# Substitutions in a minibinder against an SCP2 domain-containing protein

The target was an SCP2 domain-containing protein.

Target sequence: MTEATEQFFASLPARAPEILRTPIGGALRIELSDGHRTEHWLVRMGPGTAEVSQDPEPADAVWYCSVDLFDRLVTGRAQALAALFRNESTYTGNVVLLLAFRRFFPPPPGTRDPRDVAREHVRQKR

Starting binder: SVIKEMFELGKDPANDKKLAALVKKVLEKLSKKEQYRKINEIFESLAQLVAENGKSDEAFSAAADIMDSAEATFEELN

In silico complex, binder last:
Amino acid sequence: MTEATEQFFASLPARAPEILRTPIGGALRIELSDGHRTEHWLVRMGPGTAEVSQDPEPADAVWYCSVDLFDRLVTGRAQALAALFRNESTYTGNVVLLLAFRRFFPPPPGTRDPRDVAREHVRQKR
Amino acid sequence: SVIKEMFELGKDPANDKKLAALVKKVLEKLSKKEQYRKINEIFESLAQLVAENGKSDEAFSAAADIMDSAEATFEELN
Repeated sequence: MTEATEQFFASLPARAPEILRTPIGGALRIELSDGHRTEHWLVRMGPGTAEVSQDPEPADAVWYCSVDLFDRLVTGRAQALAALFRNESTYTGNVVLLLAFRRFFPPPPGTRDPRDVAREHVRQKR
Repeated sequence: SVIKEMFELGKDPANDKKLAALVKKVLEKLSKKEQYRKINEIFESLAQLVAENGKSDEAFSAAADIMDSAEATFEELN
């Protein structure tokens, strides 16, 4: 497990009030593998809240990701949706949980926040 | 299908307003639970459309824009 990944999970509860704006709730389990061992993280999300544990608990969705890919995500060198569409990771369950969770990742340099682009167009149609 | 229409609109940034309007039309009359189901359906369909379009950068961008619009719309409606 990388230091960046551990620091990322530790940061989620304090950052949740600003990041988790979509009115969803649920448990996302993230399974991080280096090909030999798998680490399990559970993130229970709600509006403005995130609780992190490594206990074996039921989840509404599971995201299977390599340690290397996750390190790239937490350091802004990859994007979660692109990785899924490229089959670099696997996801089962409610995708809305992933949509909310991915906002915790920093964007790569030079990219516009797609949420801001979409909101501009929705609000303009009012 | 409406999801194919979203995908074609998403290929060109000039259609961003039309895309947002279509996503809103699809979601706005659904309950919150049905909106969750529809968003998951859209995601699964987009994964297939991306594969059918050669997994190009254009296809990935269109799919990502649609999912971002769906999330933003869900947030505004609820």

Every structure and binding effect described here was predicted by computation, and none was measured.

## 1. N40T + F43D

The starting binder was the first parent, and both substitutions fell in its helix 3. N40 had touched target N94 and hydrogen-bonded to the V95 backbone, while F43 had rested against target L84, F85 and V95.

The result was a large predicted loss. No reliable binding pose emerged, so there were no new contacts to inspect. A short carboxylate probably suited that hydrophobic patch poorly, though losing the backbone bond may also have mattered.

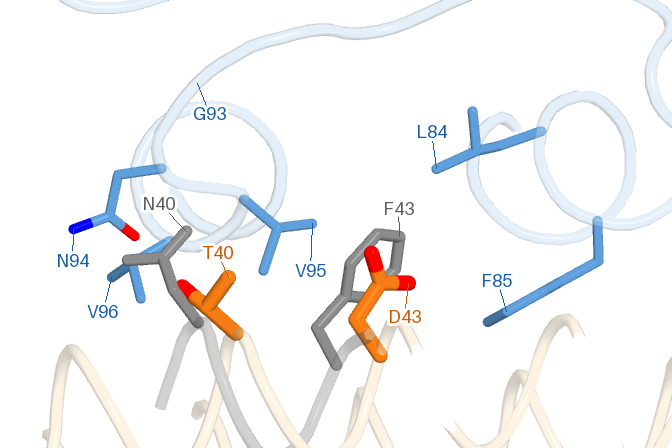
F43D and N40T near target L84, F85, N94 and V95, with old side chains gray, new ones orange and target residues blue. In every panel, a dashed line is a polar contact in that particular model; the text goes by what most predictions agree on, which may be fewer bonds.

## 2. D57W + A64Y

In helix 4, D57 had formed a salt bridge with target R86, and A64 had only grazed target L81 and F85.

This candidate gave a predicted loss. W57 found no lasting partner, Y64 reached target L81 and the A82 backbone, and the binder shifted, giving up contacts elsewhere. The missing salt bridge, crowding by the tyrosine, or both could have been responsible.

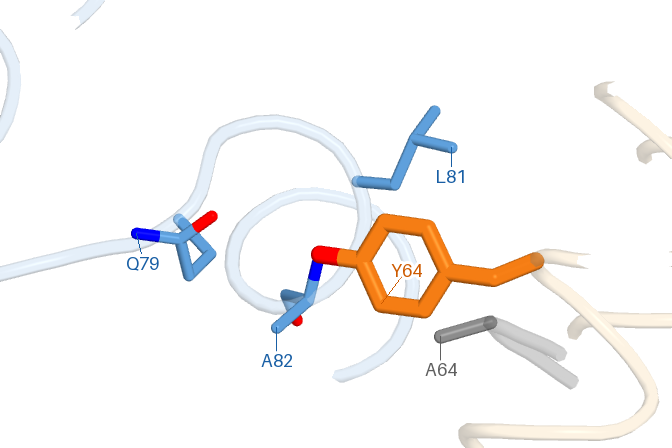
A64Y beside target Q79, L81 and A82.

## 3. D16E + S69M

Neither D16 in helix 2 nor S69 in helix 4 had made consistent contact with the target.

Predicted binding was essentially unchanged, and the parent stayed. E16 paired with target R112 and touched V117, while M69 lay against target V117 and A118. The longer side chains evidently had enough reach, but the contacts did not explain why that brought no benefit.

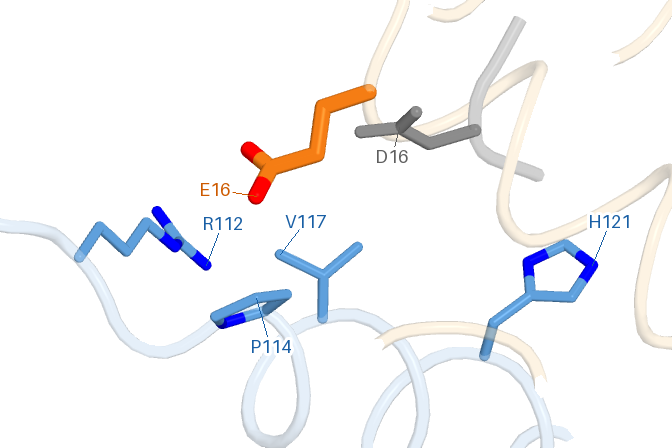
D16E with target R112, P114, V117 and H121.

## 4. F60I + T73Y

These positions lay toward opposite ends of helix 4. F60 had leaned on target F85 and R86, whereas T73 had no regular partner.

A large predicted gain made this candidate the new parent. I60 kept both contacts and added target A82, Y73 reached target V122, and binder V50 settled against target F85. A smaller aliphatic residue may have fitted better beside F85 while the tyrosine extended the interface, but neither substitution was tested alone.

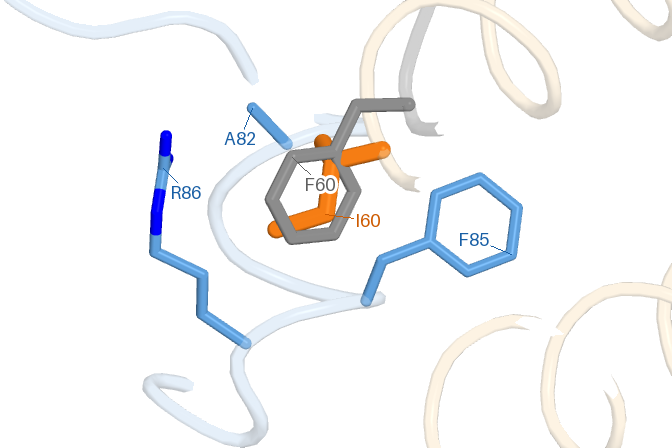
F60I against target A82, F85 and R86.

## 5. K24Y + Y36Q

Binder K24, in helix 2, had just brushed target V122 and K125. Y36 in helix 3 had covered target I24, N94 and V96, with a backbone hydrogen bond to N94.

The pair produced a predicted gain and was carried forward. Y24 lay along target H121, V122 and K125. Q36 still touched target V96, and both it and binder N40 hydrogen-bonded to target N94. Either the broader packing of the ring or the polar network around N94 could have helped.

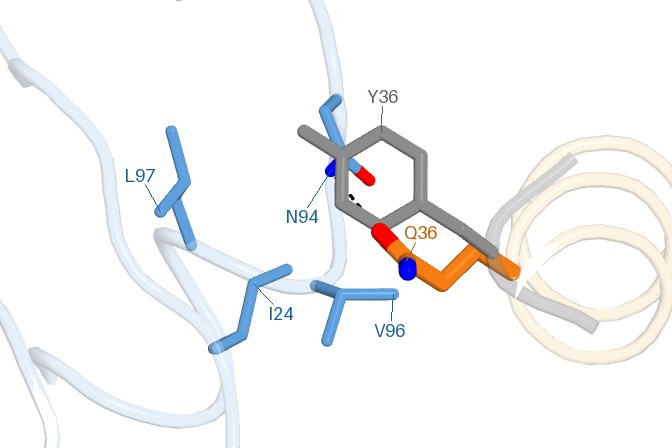
Y36Q among target I24, N94 and V96.

## 6. Y24E + Y73M

Both recently added tyrosines were replaced. Y24 had contacted target H121, V122 and K125, and Y73 had contacted target A118, H121 and V122, hydrogen-bonding to the histidine.

The prediction hardly moved, so the tyrosines were retained. E24 hydrogen-bonded to target H121 and formed a salt bridge with K125, while M73 still covered target A118 and V122. The new polar interactions plausibly made up for the lost aromatic packing.

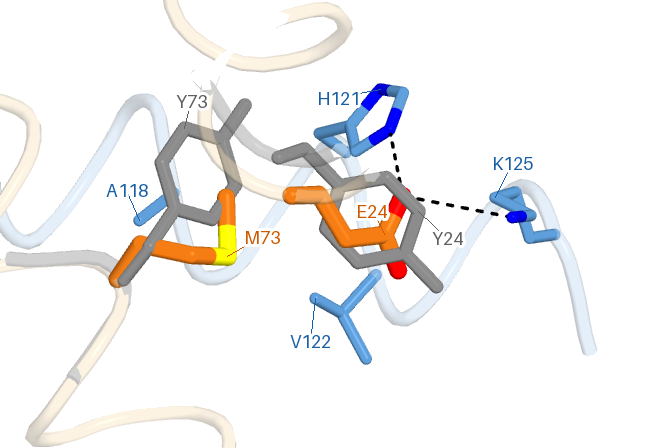
Y24E and Y73M facing target A118, H121, V122 and K125.

## 7. A47K + K55G

A47 in helix 3 had sat against target F85. K55, in the following loop, had made only glancing contact with target F85, R86 and N87.

Neither a gain nor a loss was predicted, and the parent was kept. K47 still touched target F85, G55 touched nothing consistently, and binder V50 came away from F85. Lysine's hydrocarbon stem could apparently stand in for alanine, and the loop lysine had probably contributed little.

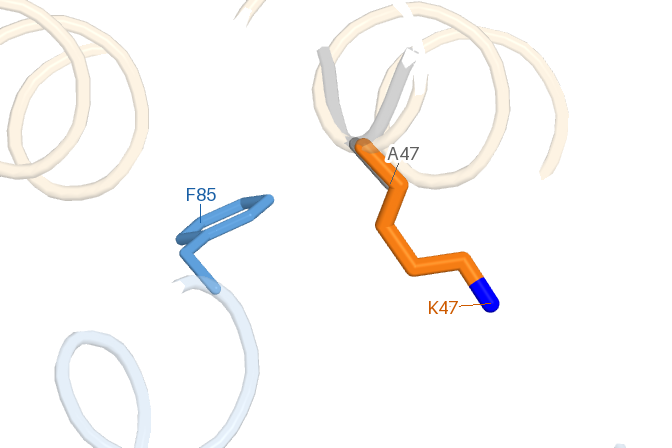
A47K next to target F85.

## 8. D68I + E76F

Two acids in helix 4 became hydrophobic. D68 had paired with target R102 and touched P114, while E76 had paired with target R119 and also touched A118 and V122.

This candidate was predicted to be level with the parent and was set aside. I68 contacted target L81 and P114, and F76 contacted only target V122. Either the salt bridges were worth little or nonpolar contact compensated for them.

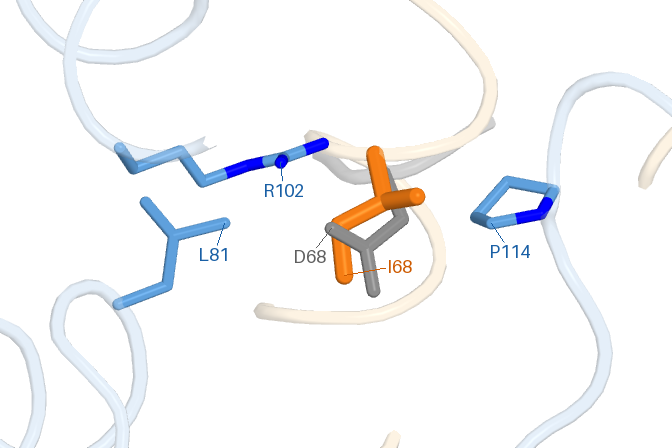
D68I with target L81, R102 and P114.

## 9. F43R + E76Y

In this parent, F43 had rested on target F85 and V95. E76 had contacted target A118 and V122 alongside its salt bridge to R119.

Predicted binding held steady, and neither substitution was adopted. R43 lay against target L84 and V95 and hydrogen-bonded to the Y91 backbone, while Y76 touched target V122. Unlike the aspartate in candidate 1, arginine probably had the length to cover the hydrophobic patch and place its charge beyond it.

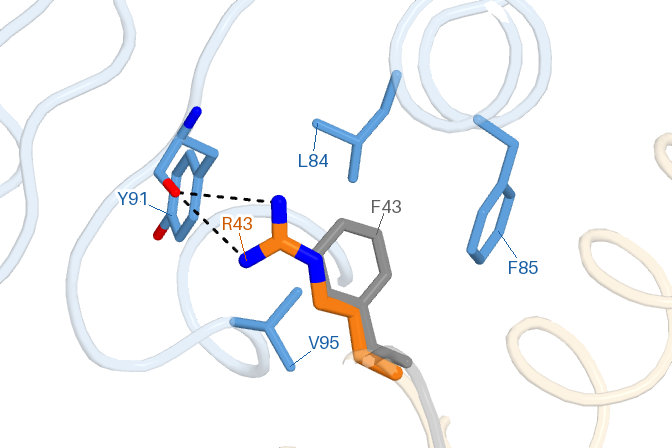
F43R near target L84, F85, Y91 and V95.

## 10. N40E + D68F

N40 had hydrogen-bonded to target N94 and the V95 backbone. D68 had held its salt bridge to target R102 and its contact with P114.

Together the substitutions brought a predicted loss. E40 lost both bonds and only skimmed the target. F68 met target L81 and R102, while binder M67 came off target F85. Since position 68 had tolerated isoleucine, glutamate's inability to donate a side-chain hydrogen bond was a likely cause, though the bulk of F68 could have contributed.

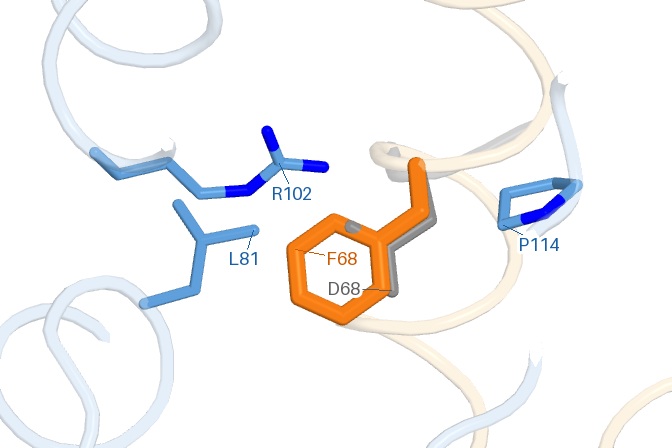
D68F beside target L81, R102 and P114.

## 11. Y24A + N40M

Y24 had spanned target H121, V122 and K125, and the N40 amide had bonded to target N94 and the V95 backbone.

A loss was predicted here. A24 scarcely reached target H121, and M40 touched target N94 and V95 without hydrogen-bonding to either. Lost packing at one site and lost polar bonds at the other were both plausible causes, and this candidate could not separate them.

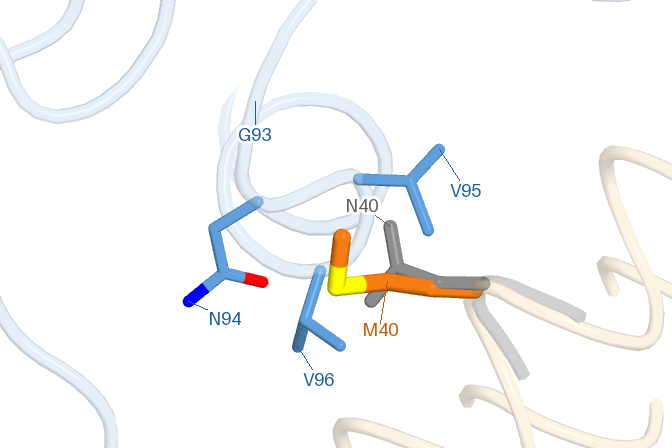
N40M along target G93, N94, V95 and V96.

## 12. K32P + F74Y

K32 in helix 3 had touched target P23 and hydrogen-bonded to its backbone. F74 in helix 4 had nestled against target T22, P23 and V96.

The predicted effect was neutral, leaving the parent in place. P32 had no lasting contact, but Y74 kept the ring's packing and made its own bond to the target P23 backbone. The added hydroxyl may have taken over the lysine's role.

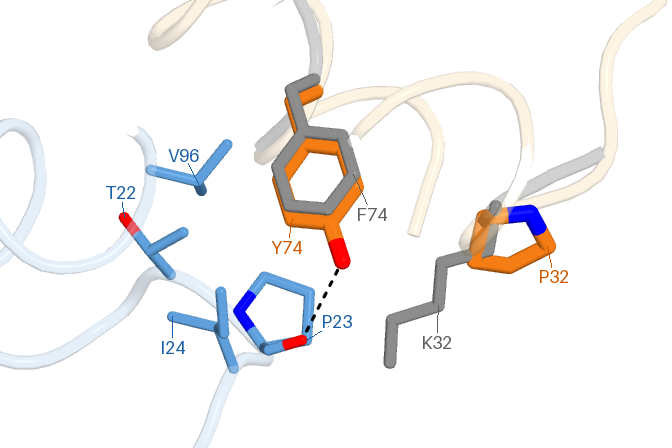
F74Y and K32P around target T22, P23, I24 and V96.

## 13. E71M + A72S

In helix 4, E71 had formed salt bridges with target R102 and R103, hydrogen-bonded to T22 and touched L99. Its neighbour A72 had contacted target P114 and R115.

No appreciable change was predicted, and the parent remained. M71 lay against target V96, L99 and A100. S72 added a hydrogen bond to target R103, which also paired with binder E75. New packing and replacement partners for that arginine probably offset the lost charge.

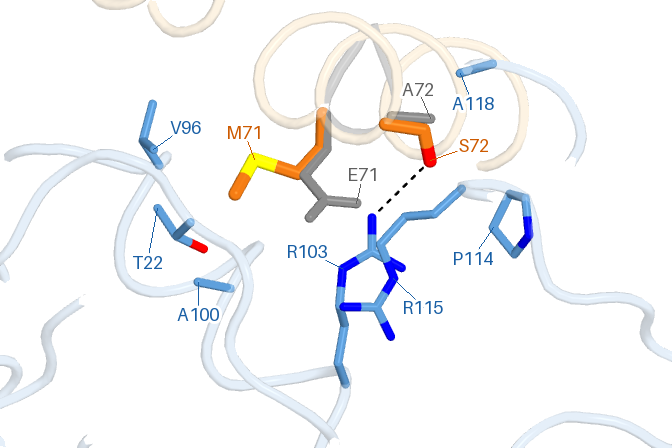
E71M and A72S with target V96, A100, R103, P114 and R115.

## 14. N40Q + E71Q

Glutamine replaced both N40, which had bonded to target N94 and the V95 backbone, and E71, which had bridged target R102 and R103.

The candidate roughly matched the parent in predicted binding and did not replace it. Q40 preserved the bond to the target V95 backbone, and Q71 hydrogen-bonded to target R102 and the L99 backbone. Given the predicted losses in candidates with threonine, glutamate or methionine at 40, this suggested that an amide mattered there more than exact length.

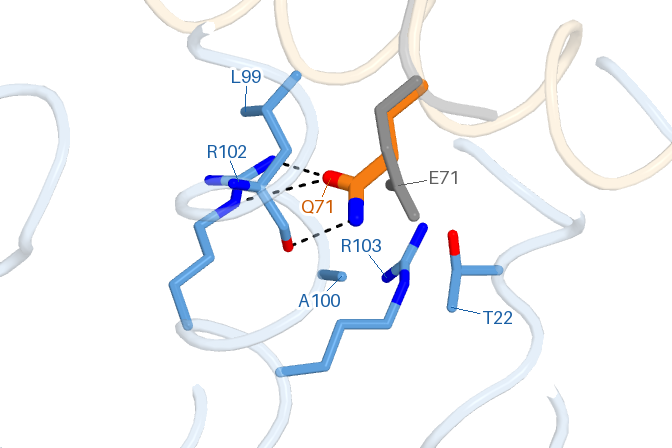
E71Q among target T22, L99, R102 and R103.

## 15. K55I + A63W

The loop residue K55 had sat at the fringe of target F85, R86 and N87. A63 in helix 4 had directly contacted target F85.

The outcome was a predicted loss. I55 touched target R86 and W63 remained on target F85, but binder M67 lost contact with target L81. Position 55 had tolerated glycine, so an oversized tryptophan in a closely packed site seemed the likelier cause, without ruling out the isoleucine.

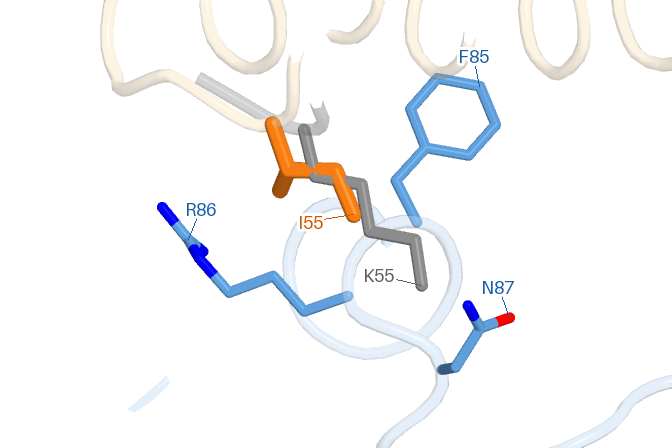
K55I near target F85, R86 and N87.

## 16. I60V + S69M

In helix 4, I60 had contacted target A82, F85 and R86, while S69 still lacked a regular partner.

This candidate showed a predicted gain and became the parent. V60 kept the same neighbours, M69 reached target P114, V117 and A118, and binder D16 and D65 picked up contacts with the same surface. The methionine's added packing was the likelier explanation. However, S69M had brought no predicted gain in candidate 3, so any benefit probably depended on context, perhaps the tyrosines now facing that target helix.

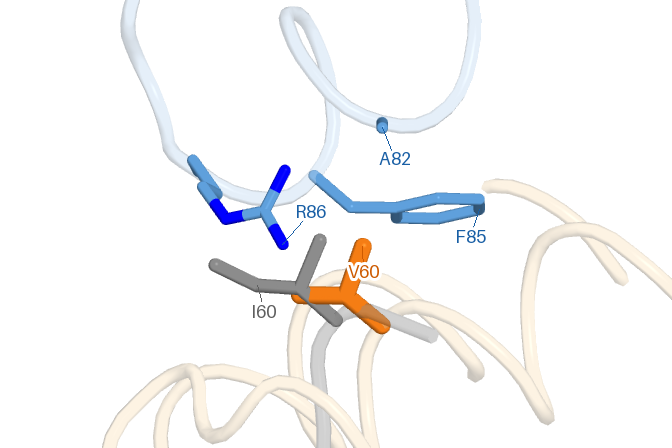
I60V against target A82, F85 and R86.

## 17. Y24L + L46H

Y24 had lain across target H121, V122 and K125, and L46 in helix 3 had helped enclose target F85.

Relative to the new parent, this was a predicted loss. Both replacements kept the same partners, although binder F43 lost target L84 and other contacts rearranged. The contacts gave no clear explanation. A polar histidine may have suited F85 less well, or leucine may have covered less surface than tyrosine.

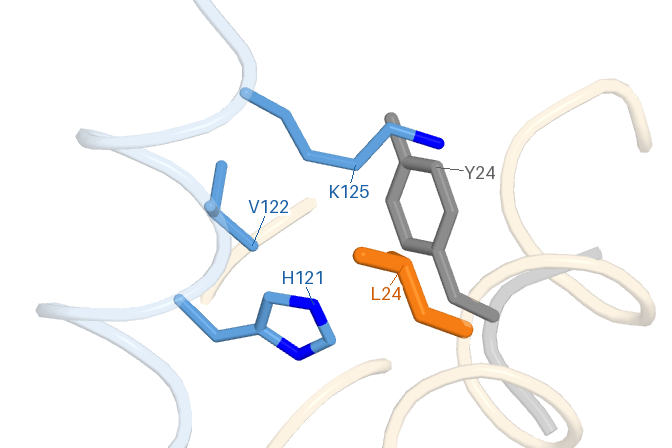
Y24L facing target H121, V122 and K125.

## 18. A47K + V60I

A47 had touched target F85, and V60 had touched target A82, F85 and R86.

Predicted binding stayed about the same, and the parent was retained. K47 and I60 kept all those contacts. With A47K also tolerated in candidate 7, valine and isoleucine looked interchangeable at 60, indirectly supporting a role for M69 in candidate 16.

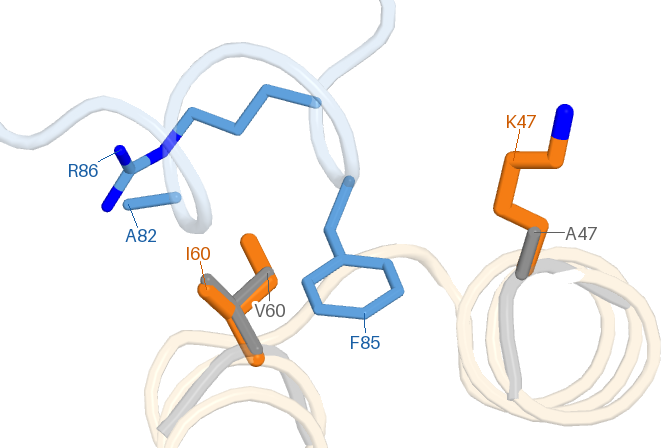
V60I and A47K around target A82, F85 and R86.

## 19. E71Q + Y73I

E71 had touched target L99 and paired with R102 and R103. Y73 had covered target A118, H121 and V122.

The substitutions made little predicted difference and were not kept. Q71 hydrogen-bonded to target R102 and the L99 backbone, and I73 retained target A118 and V122. As with methionine earlier, nonpolar contact with those two residues seemed sufficient at 73.

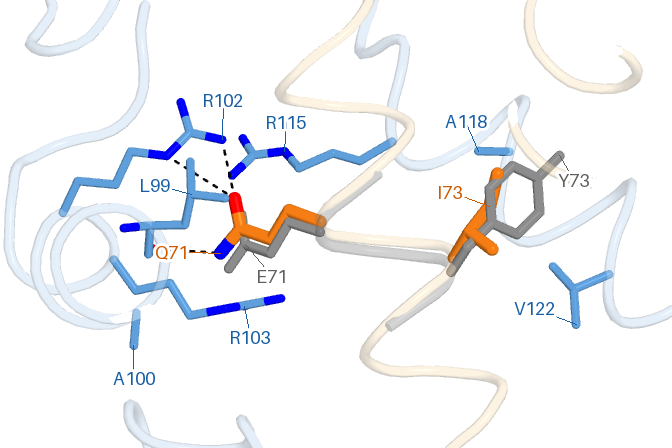
E71Q and Y73I with target L99, R102, R103, A118 and V122.

## The final design and what the target favored

Candidate 16 was the best overall, with a large predicted gain over the start. It carried K24Y + Y36Q + F60V + S69M + T73Y.

Final binder: SVIKEMFELGKDPANDKKLAALVYKVLEKLSKKEQQRKINEIFESLAQLVAENGKSDEAVSAAADIMDMAEAYFEELN

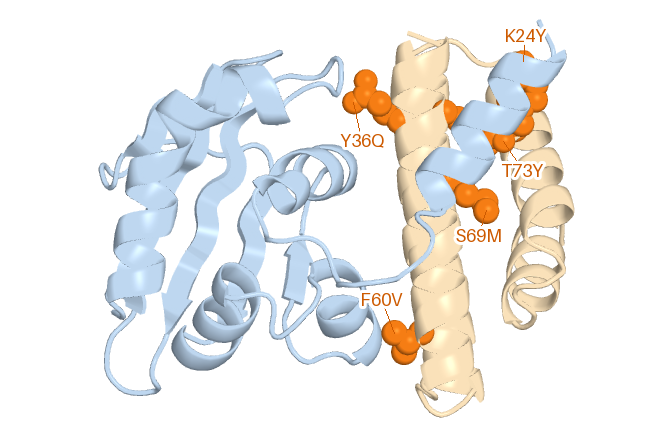
The final complex, with the target pale blue, the binder pale orange and side chains that differ from the start as orange spheres.

The predictions favored a snug nonpolar enclosure for target F85, built from binder F43, L46, A47, V50, V60, A63 and M67. Valine or isoleucine suited position 60. Long charged side chains were tolerated at 43 and 47, probably because their stems could still pack.

They also favored an amide at binder position 40, bonded to the target V95 backbone, with binder Q36 engaging target N94. Along the target helix from P114 to K125, the best design had side chains long enough to reach across: binder Y24, M69 and Y73. Methionine or isoleucine also served at 73, as did a salt-bridging glutamate at 24. The binder's acids at 68, 71 and 76 were replaceable when other contacts took their place.

The predictions argued against removing the amide at 40, putting aspartate at 43 or histidine at 46, placing large aromatics at 57, 63, 64 or 68, and using alanine or leucine at 24. Each of these warnings came from a pair of substitutions, so the blame on any single residue remained an inference.